A binder for this site on an RNase H type-1 domain-containing protein from Ceratobasidiaceae had to cover hydrophobic side chains while accommodating the exposed backbone and charged groups around them. All structures and binding outcomes described here were computed, not measured.

Target sequence: MVVTRSQARAAREAELKSNPQLVGRSTSSQPLRPQVPERPRESTLCWVDASSTRIAILIGQDYLTFTLKKGWQTKKRDINWAETVAFELLAHVLSSRGQVGVVKVSSDSHTALRAVAGSKVRVREIIESTQRLNVVVKGSGFTLKGVKVPTKGNMADPFTRGKRVDGYQRMADAIVVPEALAPFVVVE

Starting binder: GLSPKGRELLRQLFAQLRRAQRALNRALAVTGSDEEVERAEARFDRAHERLTRVFKANVDALDQ

The 64-residue binder laid helix 1 across target Leu45 and helix 2 against the stretch from Val147 to Pro158. Each trial mutated the best design so far, called the reference, and was compared with it.

## Trial 1

T52I+K56E changed two helix 2 residues: Thr52 touched target Val149, Pro150 and Gly153, and Lys56 touched Lys152 and Gly153. The predicted effect was a large loss of binding. No reliable pose emerged, so neither mutation could be singled out.

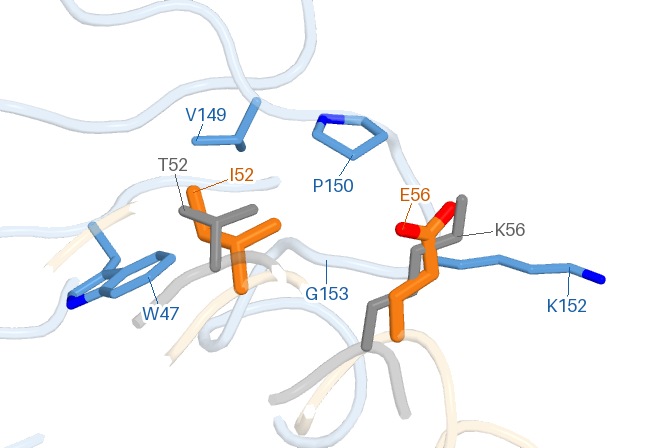
T52I+K56E near target Val149, Pro150 and Lys152, with old side chains gray, new ones orange and target residues blue. In every panel, a dashed line is a polar contact in that particular model; a bond that most other predictions lack is treated as absent in the text.

## Trial 2

Q21H+T52I altered Thr52 and Gln21, which lay against target Ser43 to Leu45 and hydrogen-bonded to the Val102 backbone. In this binder, the pair was a severe setback for predicted binding. The pose was uncertain, but the recurrence of T52I suggested limited room at position 52.

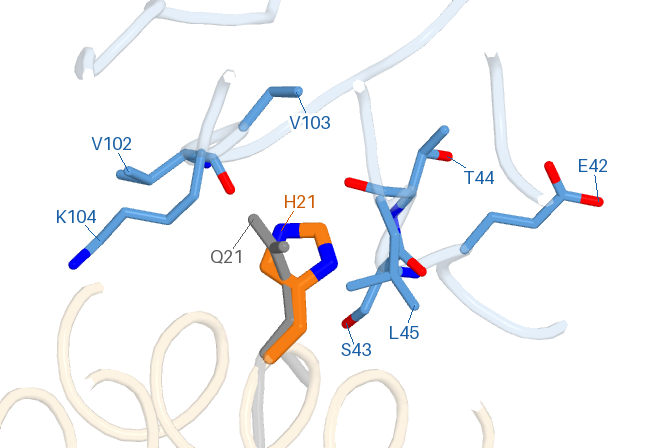
Q21H overlaid on the reference pose, near target Ser43, Leu45 and Val102.

## Trial 3

L17Q+R26I+T31N replaced Leu17, which touched target Leu45, and two residues without steady contacts. With these mutations, the modelled complex seemed far more loosely bound. No dependable contacts were available to explain why.

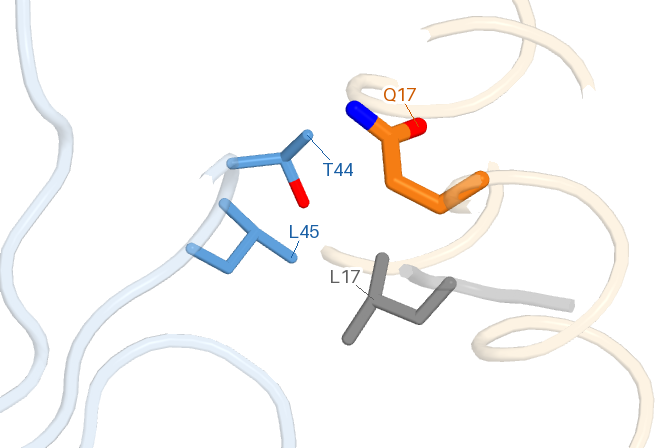
L17Q near target Thr44 and Leu45.

## Trial 4

H48Y+V59L+D60N changed His48, which hydrogen-bonded to target Ser106 and touched Val147, along with Val59 and Asp60, which met target Lys152 through packing and a salt bridge, respectively. The combination greatly impaired predicted binding and left the pose unresolved. Tyrosine may have been too long for the histidine's site, and neutral asparagine could not preserve a salt bridge.

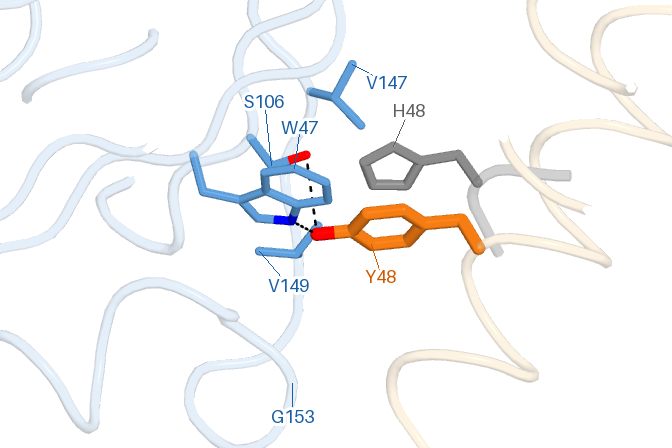
H48Y near target Trp47, Ser106 and Val147.

## Trial 5

L17R+Q21R replaced two helix 1 residues that both touched target Leu45. The variant was predicted to bind far worse and could not be placed reliably. Two long, charged side chains probably suited that hydrophobic surface poorly.

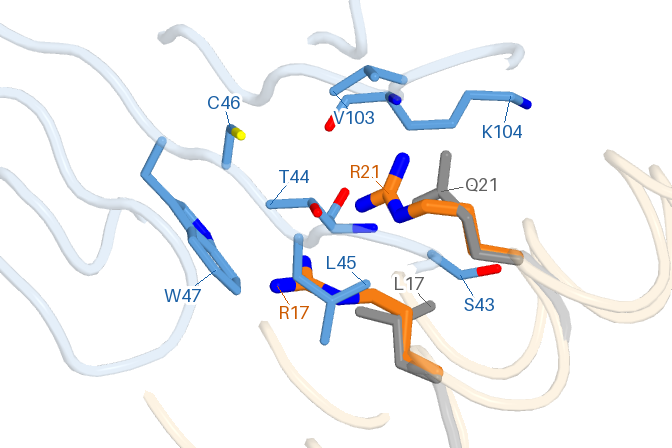
L17R+Q21R overlaid on the reference pose, near target Leu45, Trp47 and Lys104.

## Trial 6

R22Q+F44G+H48M changed the binder residues contacting target Ser43, Lys104 and Ser106, respectively. In the prediction, this mutant looked like a large step backward, with no settled pose. Glycine removed an aromatic ring and may have destabilized helix 2, while methionine lacked histidine's hydrogen-bonding nitrogens.

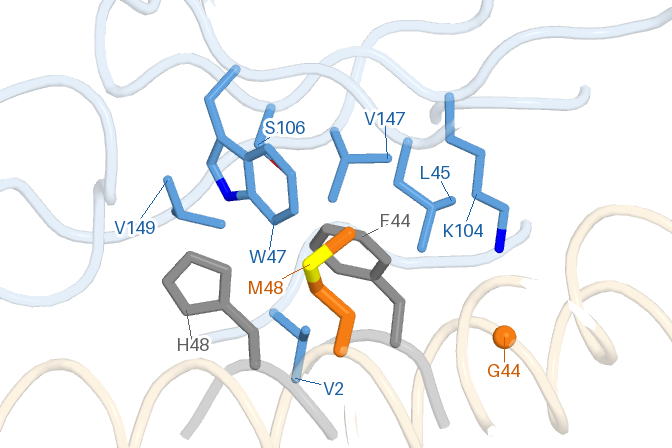
F44G+H48M near target Lys104, Ser106 and Val147.

## Trial 7

L17S+R22K+F44Q altered side chains resting on target Leu45, Ser43 and Lys104, respectively. Relative to the reference, it reduced predicted binding. Its contacts were uncertain, though losing the Phe44 ring may again have contributed.

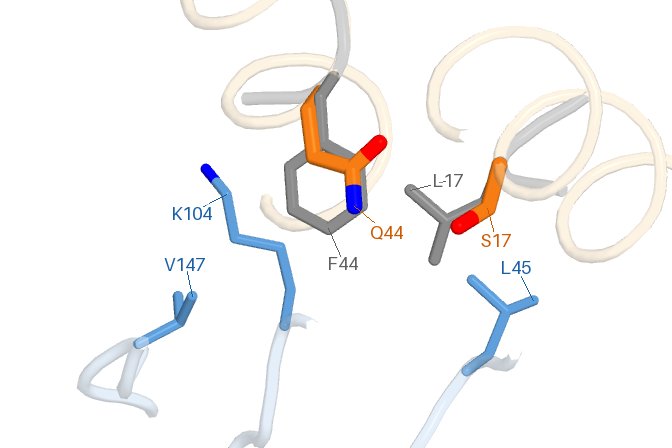
L17S+F44Q overlaid on the reference pose, near target Leu45 and Lys104.

## Trial 8

R18V+F55Y replaced Arg18, which touched target Leu45, and Phe55, which nestled against target Gly153, Asn154, Met155 and Pro158. The pair was a setback for computed binding and gave no trustworthy pose. One possible cost was burying tyrosine's hydroxyl without a partner.

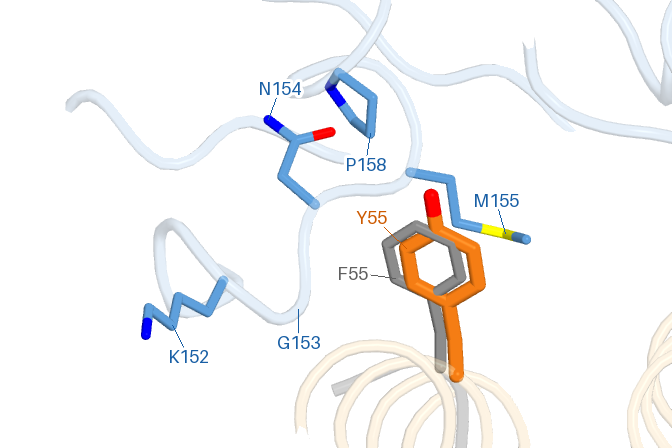
F55Y overlaid on the reference pose, near target Gly153, Met155 and Pro158.

## Trial 9

R26I+V30A+K56E changed two residues without steady contacts, plus Lys56, which lay against target Lys152 and Gly153. The modelled complex seemed more tightly bound, and this variant became the reference.

Glu56 touched target Lys152, while Ile26 and Ala30 made no lasting contacts, and binder Asp45 lost its salt bridge to target Lys104. Reversing the charge beside Lys152 plausibly relieved repulsion, although no new salt bridge appeared and this trial did not isolate K56E.

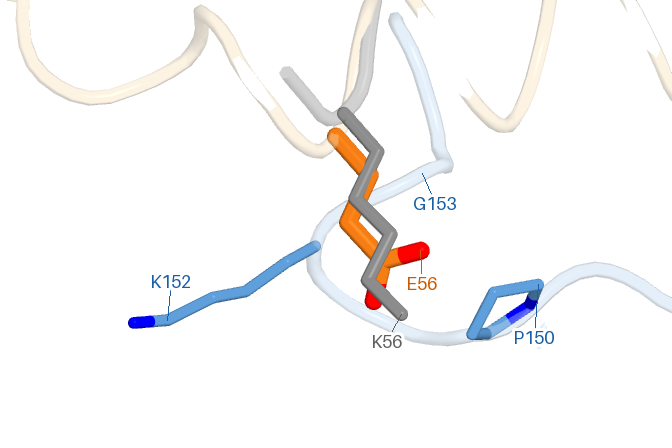
K56E near target Pro150, Lys152 and Gly153.

## Trial 10

Q21Y+F55Y replaced Gln21, now hydrogen-bonded to the target Thr44 backbone, and Phe55, still against target Gly153 to Met155 and Pro158. It sharply impaired predicted binding. No clear pose emerged, but either tyrosine might have crowded the neighboring target backbone.

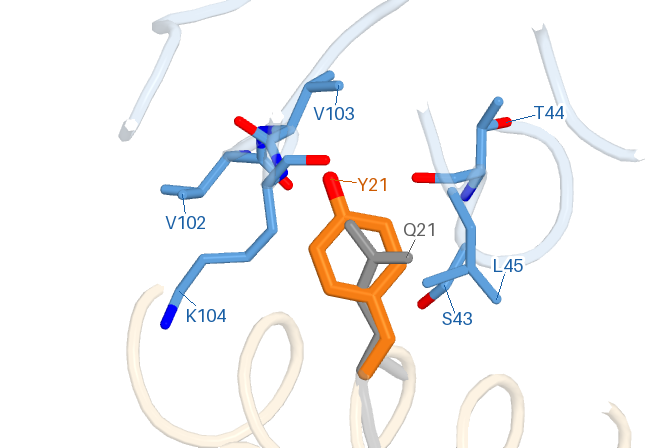
Q21Y overlaid on the reference pose, near target Ser43, Thr44 and Leu45.

## Trial 11

F14W+F55W enlarged both Phe55 and Phe14, the latter touching target Leu45, Trp47, Gly60, Gln61 and Met155. This binder was expected to bind far worse, and its placement was unreliable. Both phenylalanines bordered target Met155, where two larger rings may not have fitted.

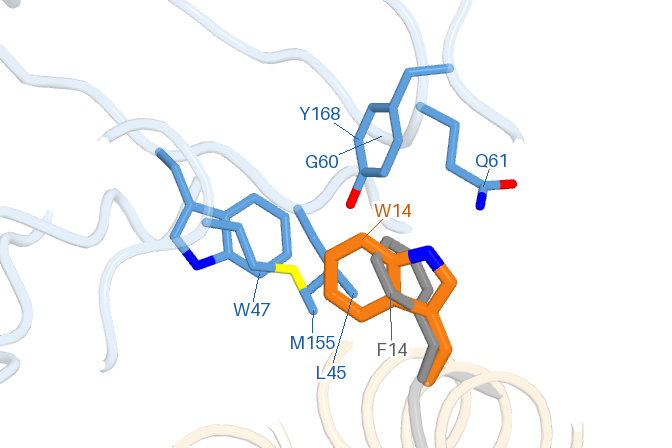
F14W overlaid on the reference pose, near target Trp47, Gln61 and Met155.

## Trial 12

L17Q+Q21N+E56K changed two residues on target Leu45 and restored lysine beside target Lys152. The mutant looked like a step backward in predicted binding.

Gln17 and Asn21 still touched target Leu45, but Asn21 lacked the backbone hydrogen bond. Binder Thr52 lost contact with target Pro150, while binder Asp45 regained its salt bridge. The missing hydrogen bond or renewed repulsion between the lysines could have been responsible.

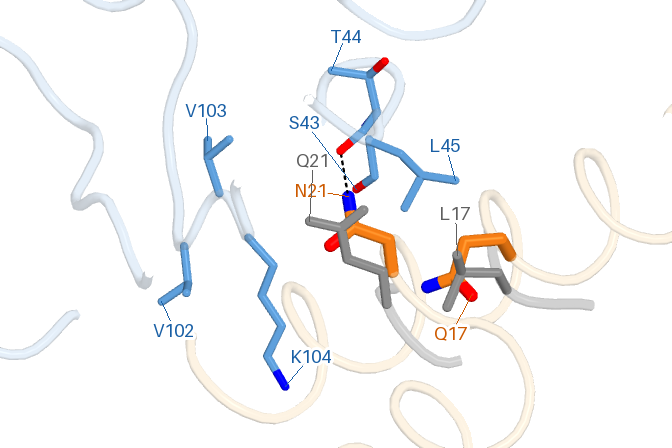
L17Q+Q21N near target Ser43, Thr44 and Leu45.

## Trial 13

T52I+E56D altered Thr52, beside target Val149, Pro150 and Gly153, and shortened Glu56, beside target Lys152. The result was a steep fall in predicted binding, without a dependable pose. T52I had now fared badly with three different partners, suggesting that this site preferred the smaller, polar threonine.

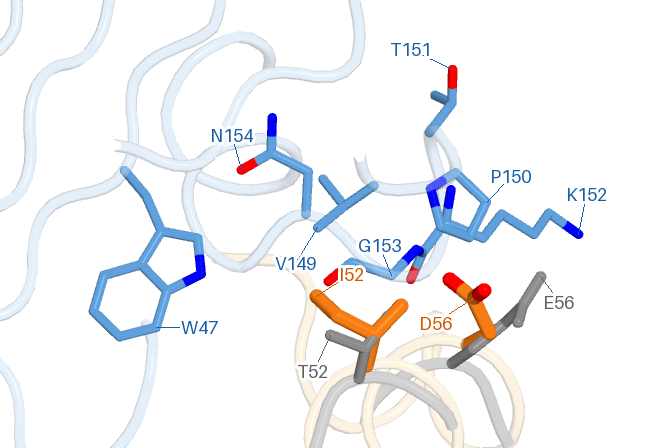
T52I+E56D overlaid on the reference pose, near target Pro150, Lys152 and Gly153.

## Trial 14

H48Y+V59I+D63H changed the binder's hydrogen-bond partner for target Ser106, a contact with Lys152, and its salt-bridge partner for Arg161. Together they were a major setback for predicted binding. The pose was undetermined, but disturbing two polar interactions at once was a plausible cause.

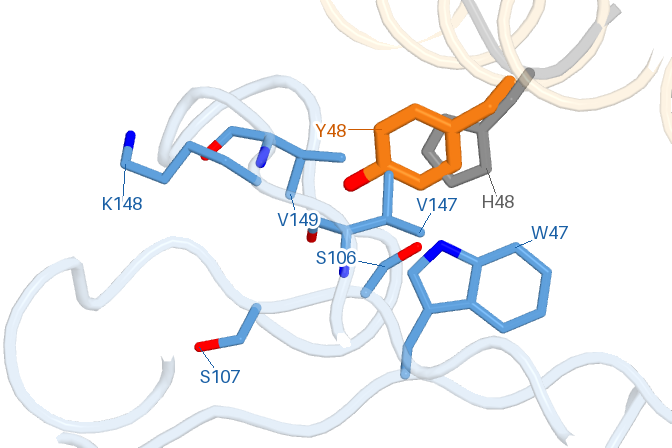
H48Y overlaid on the reference pose, near target Trp47, Ser106 and Val147.

## Trial 15

L17Q+Q21N replaced Leu17 and Gln21, both on target Leu45, this time keeping Glu56. The modelled complex seemed more tightly bound, and the pair was carried forward.

The binder shifted: Gln17 met target Trp47 and hydrogen-bonded to Tyr168, while Asn21 only grazed target Ser43 to Leu45. Binder Leu2 and Leu10 reached target Asp166, and binder Leu13 reached Met155, while Phe14 left target Leu45, Trp47 and Gly60. This variant differed from that of trial 12 only at position 56, so glutamate outperformed lysine in this background, probably by complementing target Lys152.

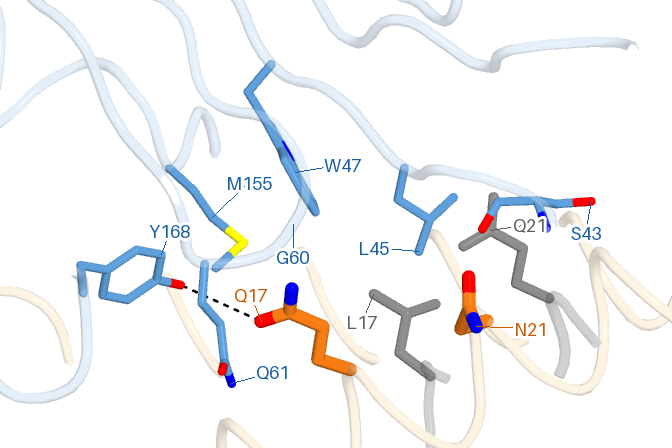
L17Q+Q21N near target Leu45, Trp47 and Tyr168, with the old binder overlaid on the new pose.

## Trial 16

L24M+T31N changed Leu24, which touched target Ser43, Leu45 and Lys104, and a loop residue without steady contacts. It improved predicted binding and became the reference.

Met24 added a contact with target Thr44, while Asn31 remained unengaged. Binder Asn21 gained hydrogen bonds to the target backbone at Ser43 and Leu45, and binder Asn25 lost a hydrogen bond to Ser43 but reached target Glu42. Flexible methionine may have let helix 1 settle against this loop, though its effect was not isolated.

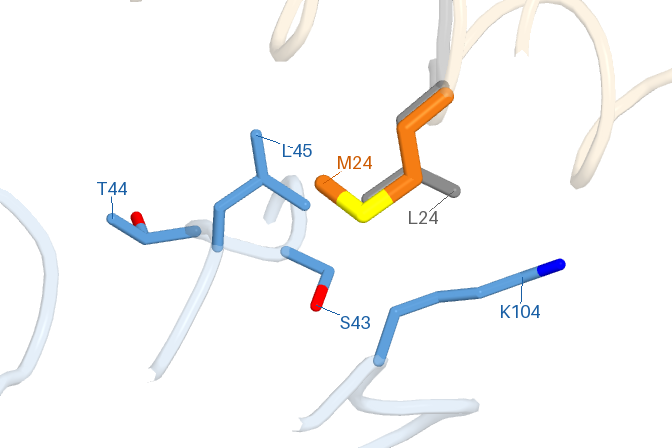
L24M near target Ser43, Thr44, Leu45 and Lys104.

## Trial 17

L2F+N21A replaced Leu2, on target Asp166, and Asn21, with its two bonds to the target backbone. The variant was predicted to bind far worse. The pose shifted, Phe2 found no steady partner, and Ala21 merely brushed target Glu42 and Thr44. Removing the amide probably released the loop, although L2F may also have contributed.

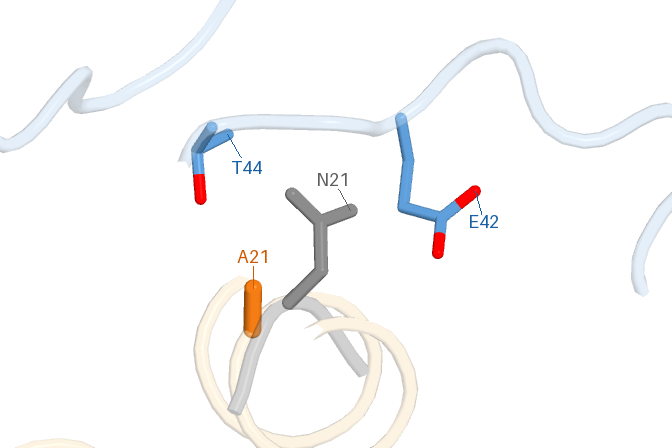
N21A near target Glu42 and Thr44, with the old binder overlaid on the new pose.

## Trial 18

M24L+E41W+N58Y changed Met24, on target Ser43 to Leu45 and Lys104; Glu41, salt-bridged to that lysine; and Asn58, which had no steady contact. Computationally, the mutant looked like a large step backward, with no reliable pose. Losing the charge pair and methionine's packing may both have mattered.

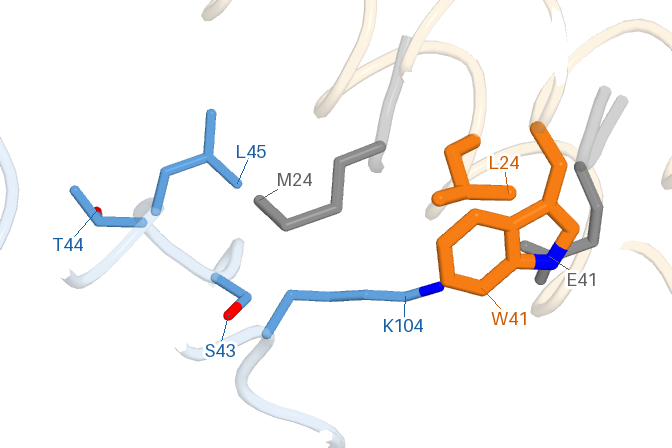
M24L+E41W overlaid on the reference pose, near target Leu45 and Lys104.

## The resulting design

The best design came from trial 16. It carried L17Q+Q21N+L24M+R26I+V30A+T31N+K56E and was predicted to bind far better than the start, with a confidently modelled interface.

Final sequence: GLSPKGRELLRQLFAQQRRANRAMNIALAANGSDEEVERAEARFDRAHERLTRVFEANVDALDQ

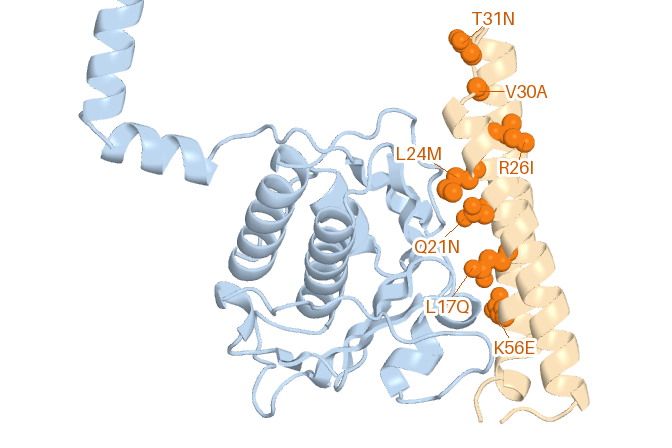
The final complex, with the target pale blue, the binder pale orange and side chains differing from the start as orange spheres.

On helix 1, the predictions favored amides flanked by hydrophobic residues: Gln17 against target Trp47, Asn21 bonded to the target backbone at Ser43 and Leu45, and Met24 covering the same loop. On helix 2, they favored keeping aromatic Phe44 on target Leu45 and Lys104, His48 bonded to target Ser106, small Thr52 beside target Pro150, and Phe55 against target Met155 and Pro158. Acidic residues at binder positions 41, 56 and 63 complemented target Lys104, Lys152 and Arg161.

The predictions disfavored variants with larger rings at binder positions 14, 48 or 55, isoleucine at 52, paired arginines at 17 and 21, or no ring at 44. Because mutations came in groups, most of these individual preferences remained inferences, with glutamate over lysine at position 56 the best supported.